# A helical minibinder on the surface of a deaminase domain

The surface this binder covers is a mostly helical face of a CMP/dCMP-type deaminase domain-containing protein from a viral metagenome. Isoleucines and leucines form a hydrophobic strip there, bordered by charged and polar side chains.

Target sequence: MEESEEFNRPNWDQYFINIAKLTSERSNCIKRRVGCVIVKDKRILSLGYNGTPANTLNCYQGGCKRCMDQYNESDKIAAKHLDLCMCLHAEENAILFVSKTDLKDSTIYITLIPCISCVKKILQCQIKRVVYINNYSEELDKITIDILKLNNIEIVKCDEF

Starting binder, 82 residues: SPEEAEFERDYQEILKLFHELIEAVRKQGGGPLADRIAARIYALVDKNVHMGPALAQILYDWTDLLLVTGARIKAERAAANQ

Structure prediction before any mutation:
Amino acid sequence: MEESEEFNRPNWDQYFINIAKLTSERSNCIKRRVGCVIVKDKRILSLGYNGTPANTLNCYQGGCKRCMDQYNESDKIAAKHLDLCMCLHAEENAILFVSKTDLKDSTIYITLIPCISCVKKILQCQIKRVVYINNYSEELDKITIDILKLNNIEIVKCDEF
Amino acid sequence: SPEEAEFERDYQEILKLFHELIEAVRKQGGGPLADRIAARIYALVDKNVHMGPALAQILYDWTDLLLVTGARIKAERAAANQ
């Protein structure tokens, strides 16, 4: 925190993570709403939230049967069915329409720690810093964090009020 | 069920092996130790694919990424010693 809290002025990470949280409010996913903001040189390059693809039925309306089934059952092993889901991840949606040249050396702000699929995309795009709010799984998140660090990508947990 | 209990034990062993693999990659990069640990992970994942094919693919991907990361680290260290 570089600036005085007496001015009630958030630091840059808090500012952009709050924008990611606001972005998550547009998510159409019944299971979990995730928001993402990609920033470079203090400028927003892109915003993304998770949900079913454009021009398809929203998840909460039944556009992803896998998410609906898991929501109703509540007892599944966490990562077990992620690749059967029709919902795109917030990170995927934020990255999809931005050039690699623009993404290189950027910071990605995500309300939930990225999964392995999104980690691969973060690596491919040479995004250098990840800031997140929520953990997904204590055990799996340690692996995610270690892999990012081994690949010289900074990862920081940022609390949000 | 006995199958679910066996899967849970194997899953916990896989997580333990992941942490060992990460440590091996961090200390030595690629090499025989990392290869042996990855082989044990692959074998346990193969054994349990029927319990969760989607999870199995995730675990394969993590293992593959760690091995690729290890190879990169080893190459970078070799270049730095020139």
């Amino acid at each position: 925190m570089e600036e005085s809290e007496e001015f009630n002025r958030p630091n840059w990470d808090q500012y952009f993570i709050n924008i990611a949280k606001l972005t998550s409010e547009r998510s159409n996913c019944i299971k979990r709403r995730v928001g993402c903001v990609i920033v470079k040189d203090k400028r927003i390059l892109s915003l993304g939230y998770n949900g079913t693809p454009a021009n398809t039925l929203n998840c909460y309306q039944g556009g992803c049967k896998r998410c609906m089934d898991q929501y109703n059952e509540s007892d599944k092993i966490a990562a077990k069915h992620l690749d059967l889901c029709m919902c795109l991840h917030a990170e995927e949606n934020a990255i999809l329409f931005v050039s690699k040249t623009d993404l290189k050396d950027s910071t990605i702000y995500i309300t939930l720690i990225p999964c392995i699929s999104c980690v691969k995309k973060i690596l491919q795009c040479q995004i250098k810093r990840v800031v997140y709010i929520n953990n997904y799984s204590e055990e799996l998140d340690k692996i995610t964090i270690d892999i990012l660090k081994l690949n010289n990508i900074e990862i920081v947990k940022c609390d949000e009020f | 069920s006995p199958e679910e209990a066996e899967f849970e034990r194997d899953y916990q062993e896989i997580l333990k092996l992941f942490h060992e693999l990460i440590e091996a990659v961090r200390k030595q990069g690629g090499g025989p130790l990392a290869d042996r640990i990855a082989a044990r992970i692959y074998a346990l994942v193969d054994k349990n694919v029927h319990m969760g094919p989607a999870l199995a693919q995730i675990l394969y991907d993590w293992t593959d990424l760690l091995l690729v990361t290890g190879a990169r680290i080893k190459a970078e260290r070799a270049a730095a010693n020139q």

The binder lays its first and third helices against this face. From helix 1, F18 and I22 meet the target's I143. From helix 3, W62, L65 and L66 together cover the target's I116, L123, I143 and I147.

All structures and effects on binding described here are computed rather than measured. Each step makes two changes to the parent sequence, meaning the best design so far.

## Step 1: F7->I and Q12->R

F7->I with Q12->R is predicted to be tolerated, and the parent sequence stays as it is. Both lie on helix 1, where position 7 makes no steady contact with either side chain. Q12 only grazes the target's E139, whereas arginine forms a salt bridge with it. The bridge brings no evident gain, perhaps because water competes well for charges at the rim.

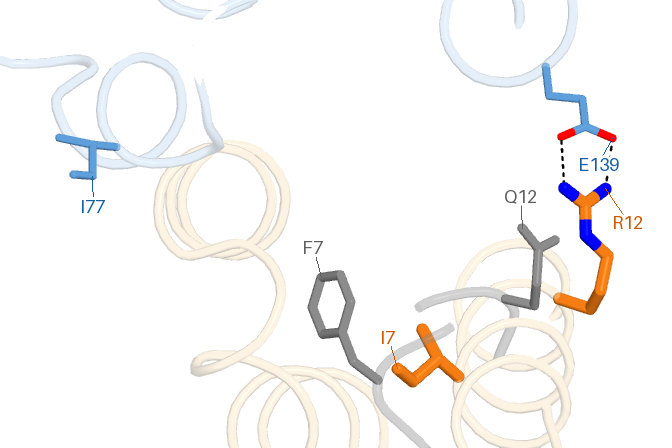
Q12->R and F7->I with the target's I77 and E139, showing old side chains in gray, new ones in orange and target residues in blue. Dashes in these pictures mark polar contacts in a single prediction; only those that persist from model to model count as bonds in the text.

## Step 2: F18->L and I58->T

With F18->L and I58->T, predicted affinity increases. Leucine at 18 rests on the target's I143, as phenylalanine did. On helix 3, threonine at 58 gives up most of isoleucine's contact with the target's I116, while the binder's D61 now packs there. Smaller side chains may let the helices settle more comfortably, though neither change can be credited alone. Both enter the parent sequence.

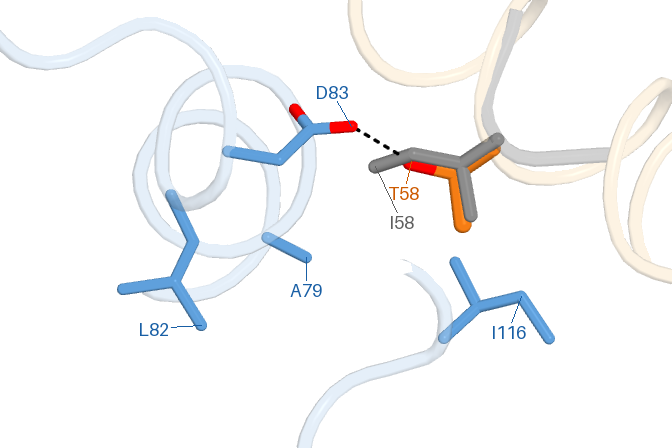
I58->T beside the target's A79, L82, D83 and I116.

## Step 3: A34->S and D61->E

A34->S and D61->E leave predicted binding about the same, and neither is kept. Position 34, on helix 2, has no steady hold on the target before or after. Glutamate at 61 preserves aspartate's charge, its salt bridge with the target's K120 and its packing on I116. The binder's V25 loses contact with the target's L150 at no apparent cost.

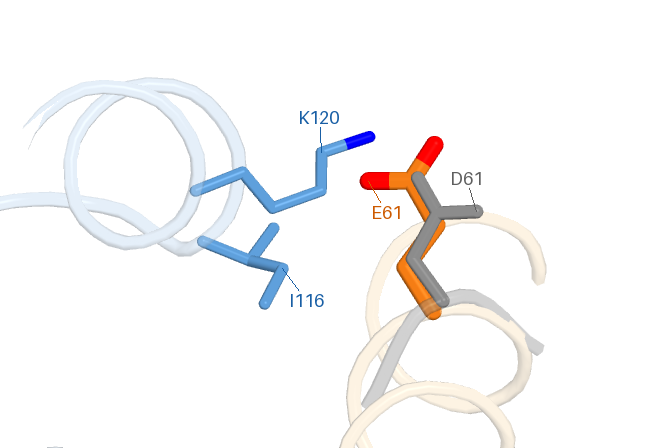
D61->E with the target's I116 and K120.

## Step 4: I22->R and W62->K

The pair I22->R and W62->K is predicted to be severely damaging and is discarded. In the parent sequence, I22 lies against the target's I143 and D146, and W62 covers its I116, L140, I143 and I147. The variant has no reliable docked arrangement from which to read new contacts. The likely difficulty is placing two positive charges on a hydrophobic strip, where they would shed water with little compensation.

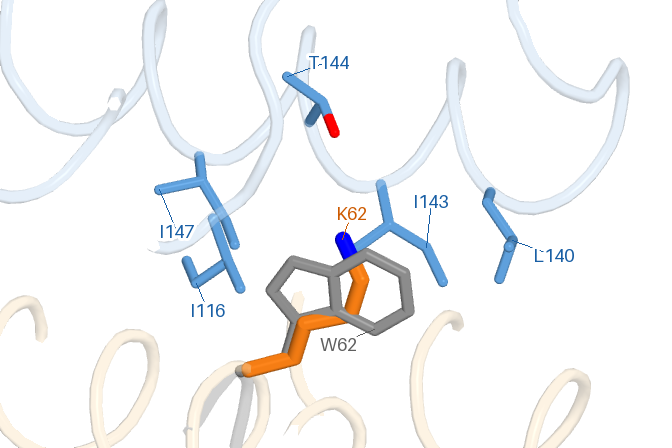
W62->K, laid onto the parent's pose, with the target's I116, L140, I143, T144 and I147.

## Step 5: R72->Y and I73->A

Predicted binding is far weaker after R72->Y and I73->A, so the parent sequence stands. Toward the end of helix 3, R72 hydrogen-bonds to the target's N151 and to the backbone of its L150, a residue that the binder's I73 only brushes. The variant cannot be placed with confidence. Tyrosine lacks arginine's flexible reach and multiple donors, which is a plausible cause, though alanine may also contribute.

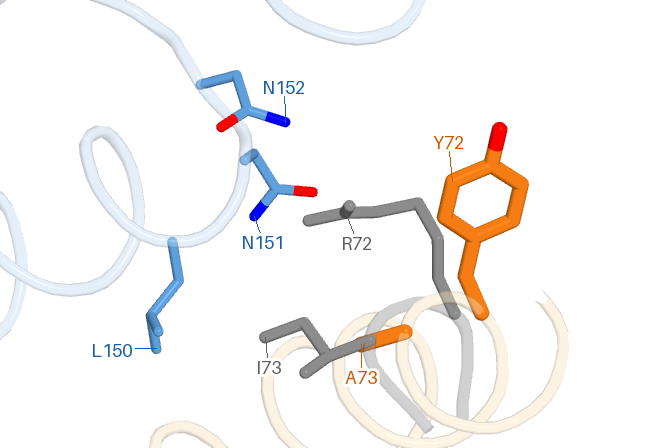
R72->Y and I73->A near the target's L150, N151 and N152.

## Step 6: R26->Q and R72->K

Together, R26->Q and R72->K are expected to reduce affinity and are not retained. In the parent sequence, R26 on helix 1 packs on the target's L150 and forms a salt bridge with its D146. Glutamine keeps only the packing. Lysine at 72 still hydrogen-bonds to the target's N151 but misses the L150 backbone. Each change removes a polar link, and either loss could matter.

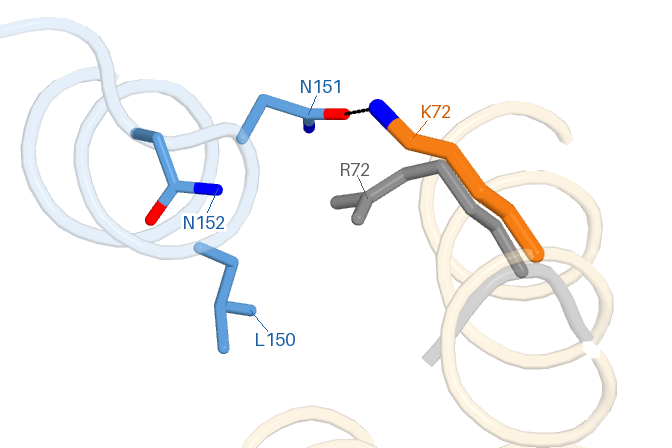
R72->K with the target's L150, N151 and N152.

## Step 7: Y11->I and H19->I

Y11->I with H19->I is predicted to weaken binding, and both are dropped. Y11 makes a glancing contact with the target's L140, and H19 leans on its K142. Neither isoleucine holds a steady contact, and the binder's L15 also comes away from the target's E139. The shorter, branched side chains seem to loosen this stretch of helix 1 from the rim.

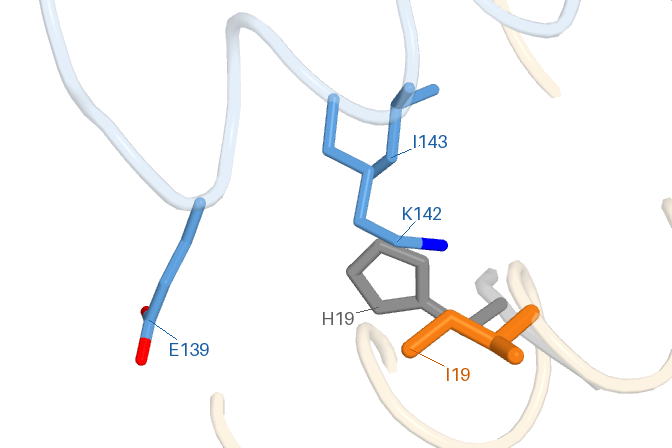
H19->I with the target's E139, K142 and I143.

## Step 8: A54->L and L65->E

For A54->L and L65->E, predicted affinity decreases sharply, leaving the parent sequence in place. At the start of helix 3, alanine at 54 skims the target's H81 and D83, and leucine skims only D83. L65 packs on the target's L123 and I147, but glutamate keeps only L123. A carboxylate among these hydrophobic side chains is the likelier source of the loss.

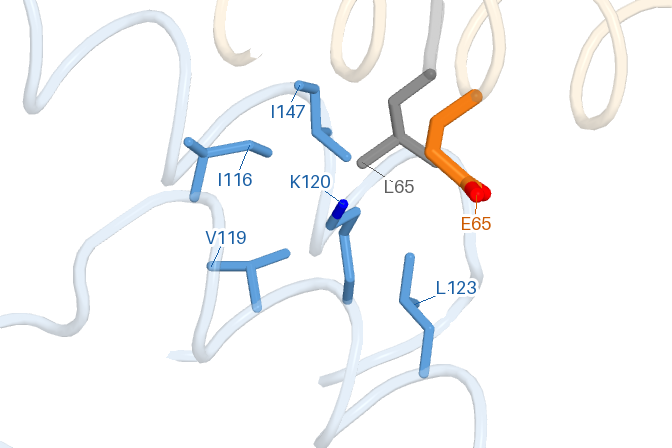
L65->E among the target's I116, V119, K120, L123 and I147.

## Step 9: L15->K and T69->S

L15->K and T69->S are predicted to be damaging, so neither goes forward. Lysine at 15 keeps leucine's packing on the target's E139 and adds a salt bridge to it. Serine at 69 on helix 3 keeps the hydrogen bond to the target's N151 but, lacking threonine's methyl group, loses the packing on L150. That lost packing may be responsible; in any case, the new charge pair does not rescue the variant.

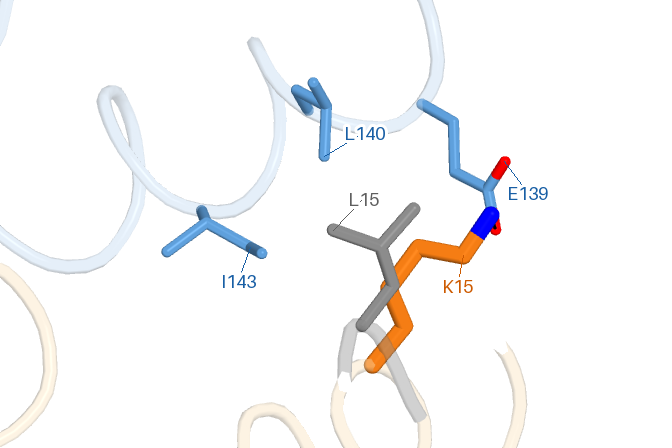
L15->K with the target's E139, L140 and I143.

## Step 10: R26->M and L66->Q

The combination of R26->M and L66->Q is expected to reduce affinity greatly and is set aside. No dependable binding mode emerges. Methionine cannot reproduce R26's salt bridge with the target's D146, and glutamine puts a polar amide where L66 rested on the target's I147. Both helices probably lose some grip.

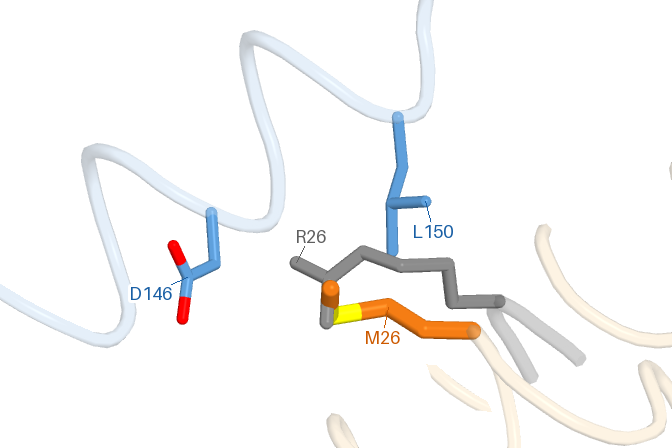
R26->M with the target's D146 and L150.

## Step 11: I22->K and R26->N

With I22->K and R26->N, predicted binding is much weaker, and the parent sequence is unchanged. Here too the binder's placement is uncertain. Lysine brings a charge to where I22 meets the target's I143, while asparagine is short and neutral where R26 reached the target's D146 and L150. Moving the positive charge one helical turn appears to be no substitute for the original arrangement.

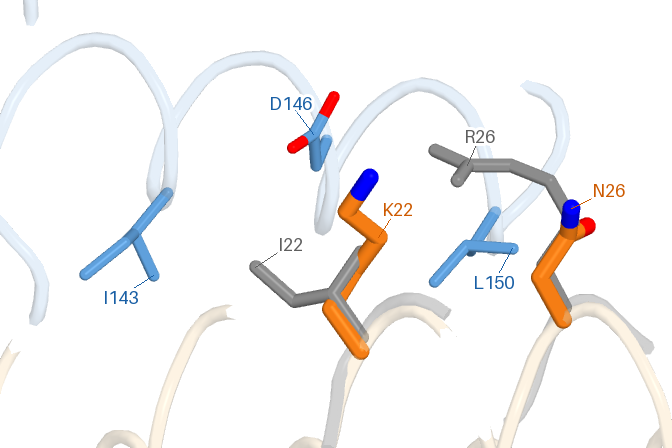
I22->K and R26->N with the target's I143, D146 and L150.

## Step 12: R26->M and R72->M

R26->M with R72->M is predicted to weaken binding severely and is not adopted. The modelled complex is too uncertain to give contacts. Methionine has much of arginine's length but cannot supply its salt bridge to the target's D146 or its hydrogen bonds to L150 and N151. The more polar replacements of step 6 fare better, which suggests that this end of the site needs hydrogen-bond donors as well as bulk.

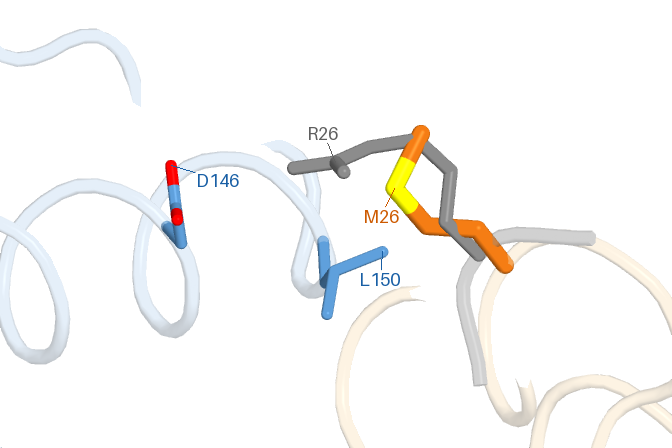
R26->M beside the target's D146 and L150.

## Step 13: F7->V and D61->L

Predicted affinity hardly moves with F7->V and D61->L, and the parent sequence remains. Position 7 again has no steady contact. Leucine at 61 packs on the target's I116 but gives up the salt bridge with K120. Elsewhere, the binder's P53 gains contact with the target's K80, and its V25 leaves the target's L150. The bridge looks dispensable, unless the new packing offsets its loss.

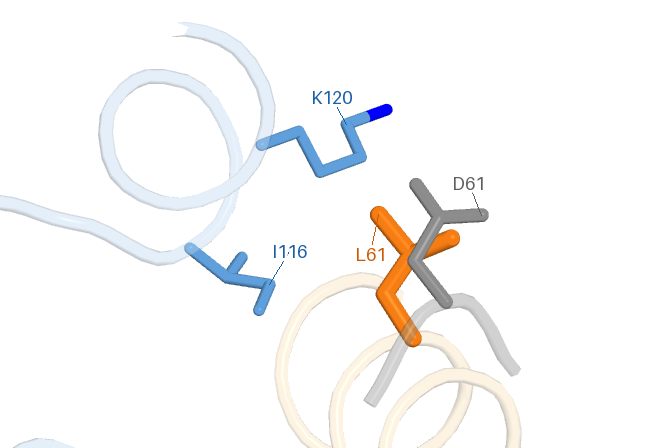
D61->L with the target's I116 and K120.

## Step 14: A54->E and W62->M

A54->E with W62->M is predicted to strengthen binding greatly. Where alanine hardly reached the target, glutamate at 54 packs on its R66 and L82, forms a salt bridge with R66 and hydrogen-bonds to Q70. Methionine at 62 covers the same target residues as tryptophan (I116, L140, I143 and I147), and its flexible chain may fit them more easily. The binder's Q12 also gains a hydrogen bond to the target's E139. The two contributions cannot be separated here, and both changes join the parent sequence.

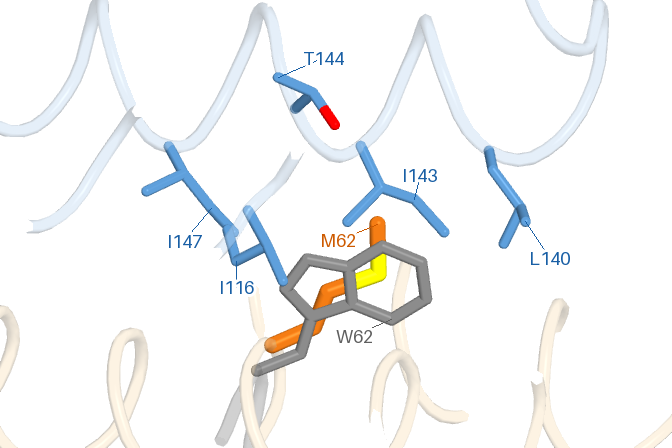
W62->M among the target's I116, L140, I143, T144 and I147.

## Step 15: M51->L and D61->N

M51->L and D61->N are predicted to be tolerated, without displacing the parent sequence. Neither side chain at 51, on helix 2, steadily touches the target. Asparagine at 61 retains the packing on the target's I116 and loses the bridge to K120, while the binder's Q57 picks up the target's L82. As in step 13, a charge at 61 seems optional.

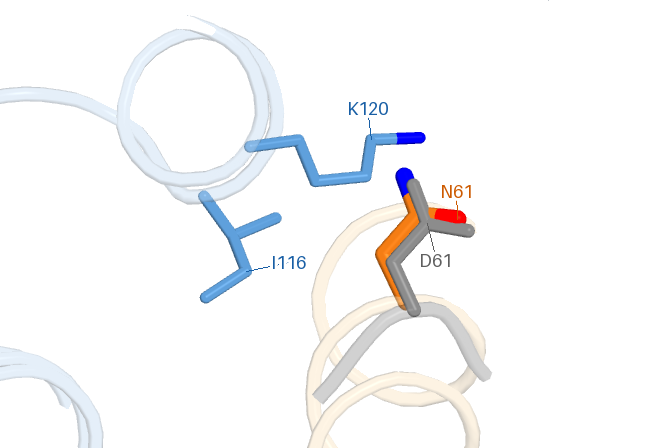
D61->N with the target's I116 and K120.

## Step 16: I22->V and E54->L

After I22->V and E54->L, predicted binding is essentially unchanged, and neither is carried forward. Valine at 22 keeps contact with the target's D146 but loses I143, which the binder's H19 now meets. Leucine at 54 still packs on the target's L82 but loses the links to R66 and Q70. Those polar contacts therefore seem inessential, hinting that the gain in step 14 owes more to M62 or to packing on the target's L82. Leucine's acceptability here also points toward L65->E as the problem in step 8.

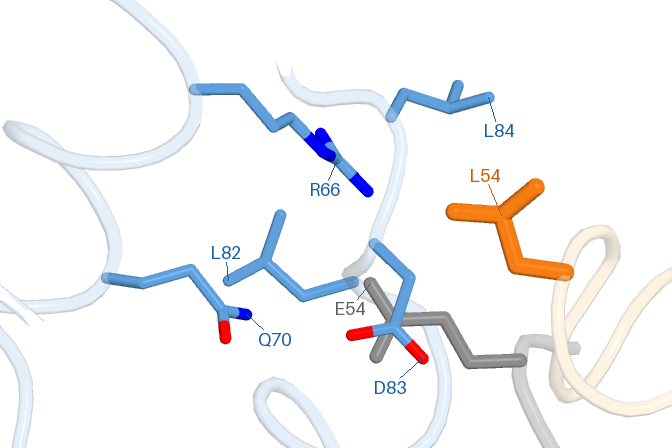
E54->L with the target's R66, Q70, L82, D83 and L84.

## The resulting design

The best design is that of step 14, carrying F18->L, A54->E, I58->T and W62->M. Its modelled interface is confident, and its predicted binding is far stronger than at the start.

Final sequence: SPEEAEFERDYQEILKLLHELIEAVRKQGGGPLADRIAARIYALVDKNVHMGPELAQTLYDMTDLLLVTGARIKAERAAANQ

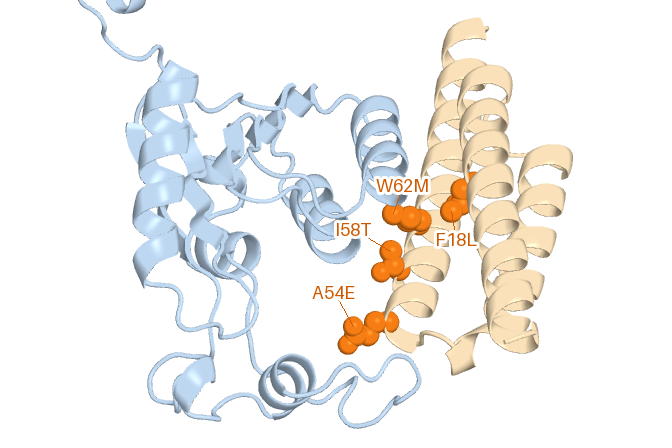
The whole final complex, with the target in pale blue, the binder in pale orange and the side chains that differ from the start as orange spheres.

## What this target wants from a binder

The predictions favor nonpolar side chains at binder positions 18, 22, 62, 65 and 66, covering the target's I116, L123, L140, I143 and I147. Aromatic bulk appears unnecessary, since the best design has leucine at 18 and methionine at 62. Charged or polar replacements at 22, 62, 65 and 66 are best avoided: every variant containing one has much weaker predicted binding, although each also carries a second change.

Around the target's D146, L150 and N151, the predictions favor arginines at binder positions 26 and 72 and threonine at 69, combining packing with polar bonds. R26 may matter for more than its salt bridge, as the final model shows only its packing on the target's L150. At the other end, binder position 54 seems suited to a side chain that reaches the target's L82, whether glutamate or leucine, and Y11 and H19 are best left alone as a pair.

Binder position 61 accepts acidic, amide or aliphatic side chains against the target's I116, and positions 7, 34 and 51 tolerate the changes tried. Added salt bridges to the target's E139 bring no predicted gain in the variants that have them.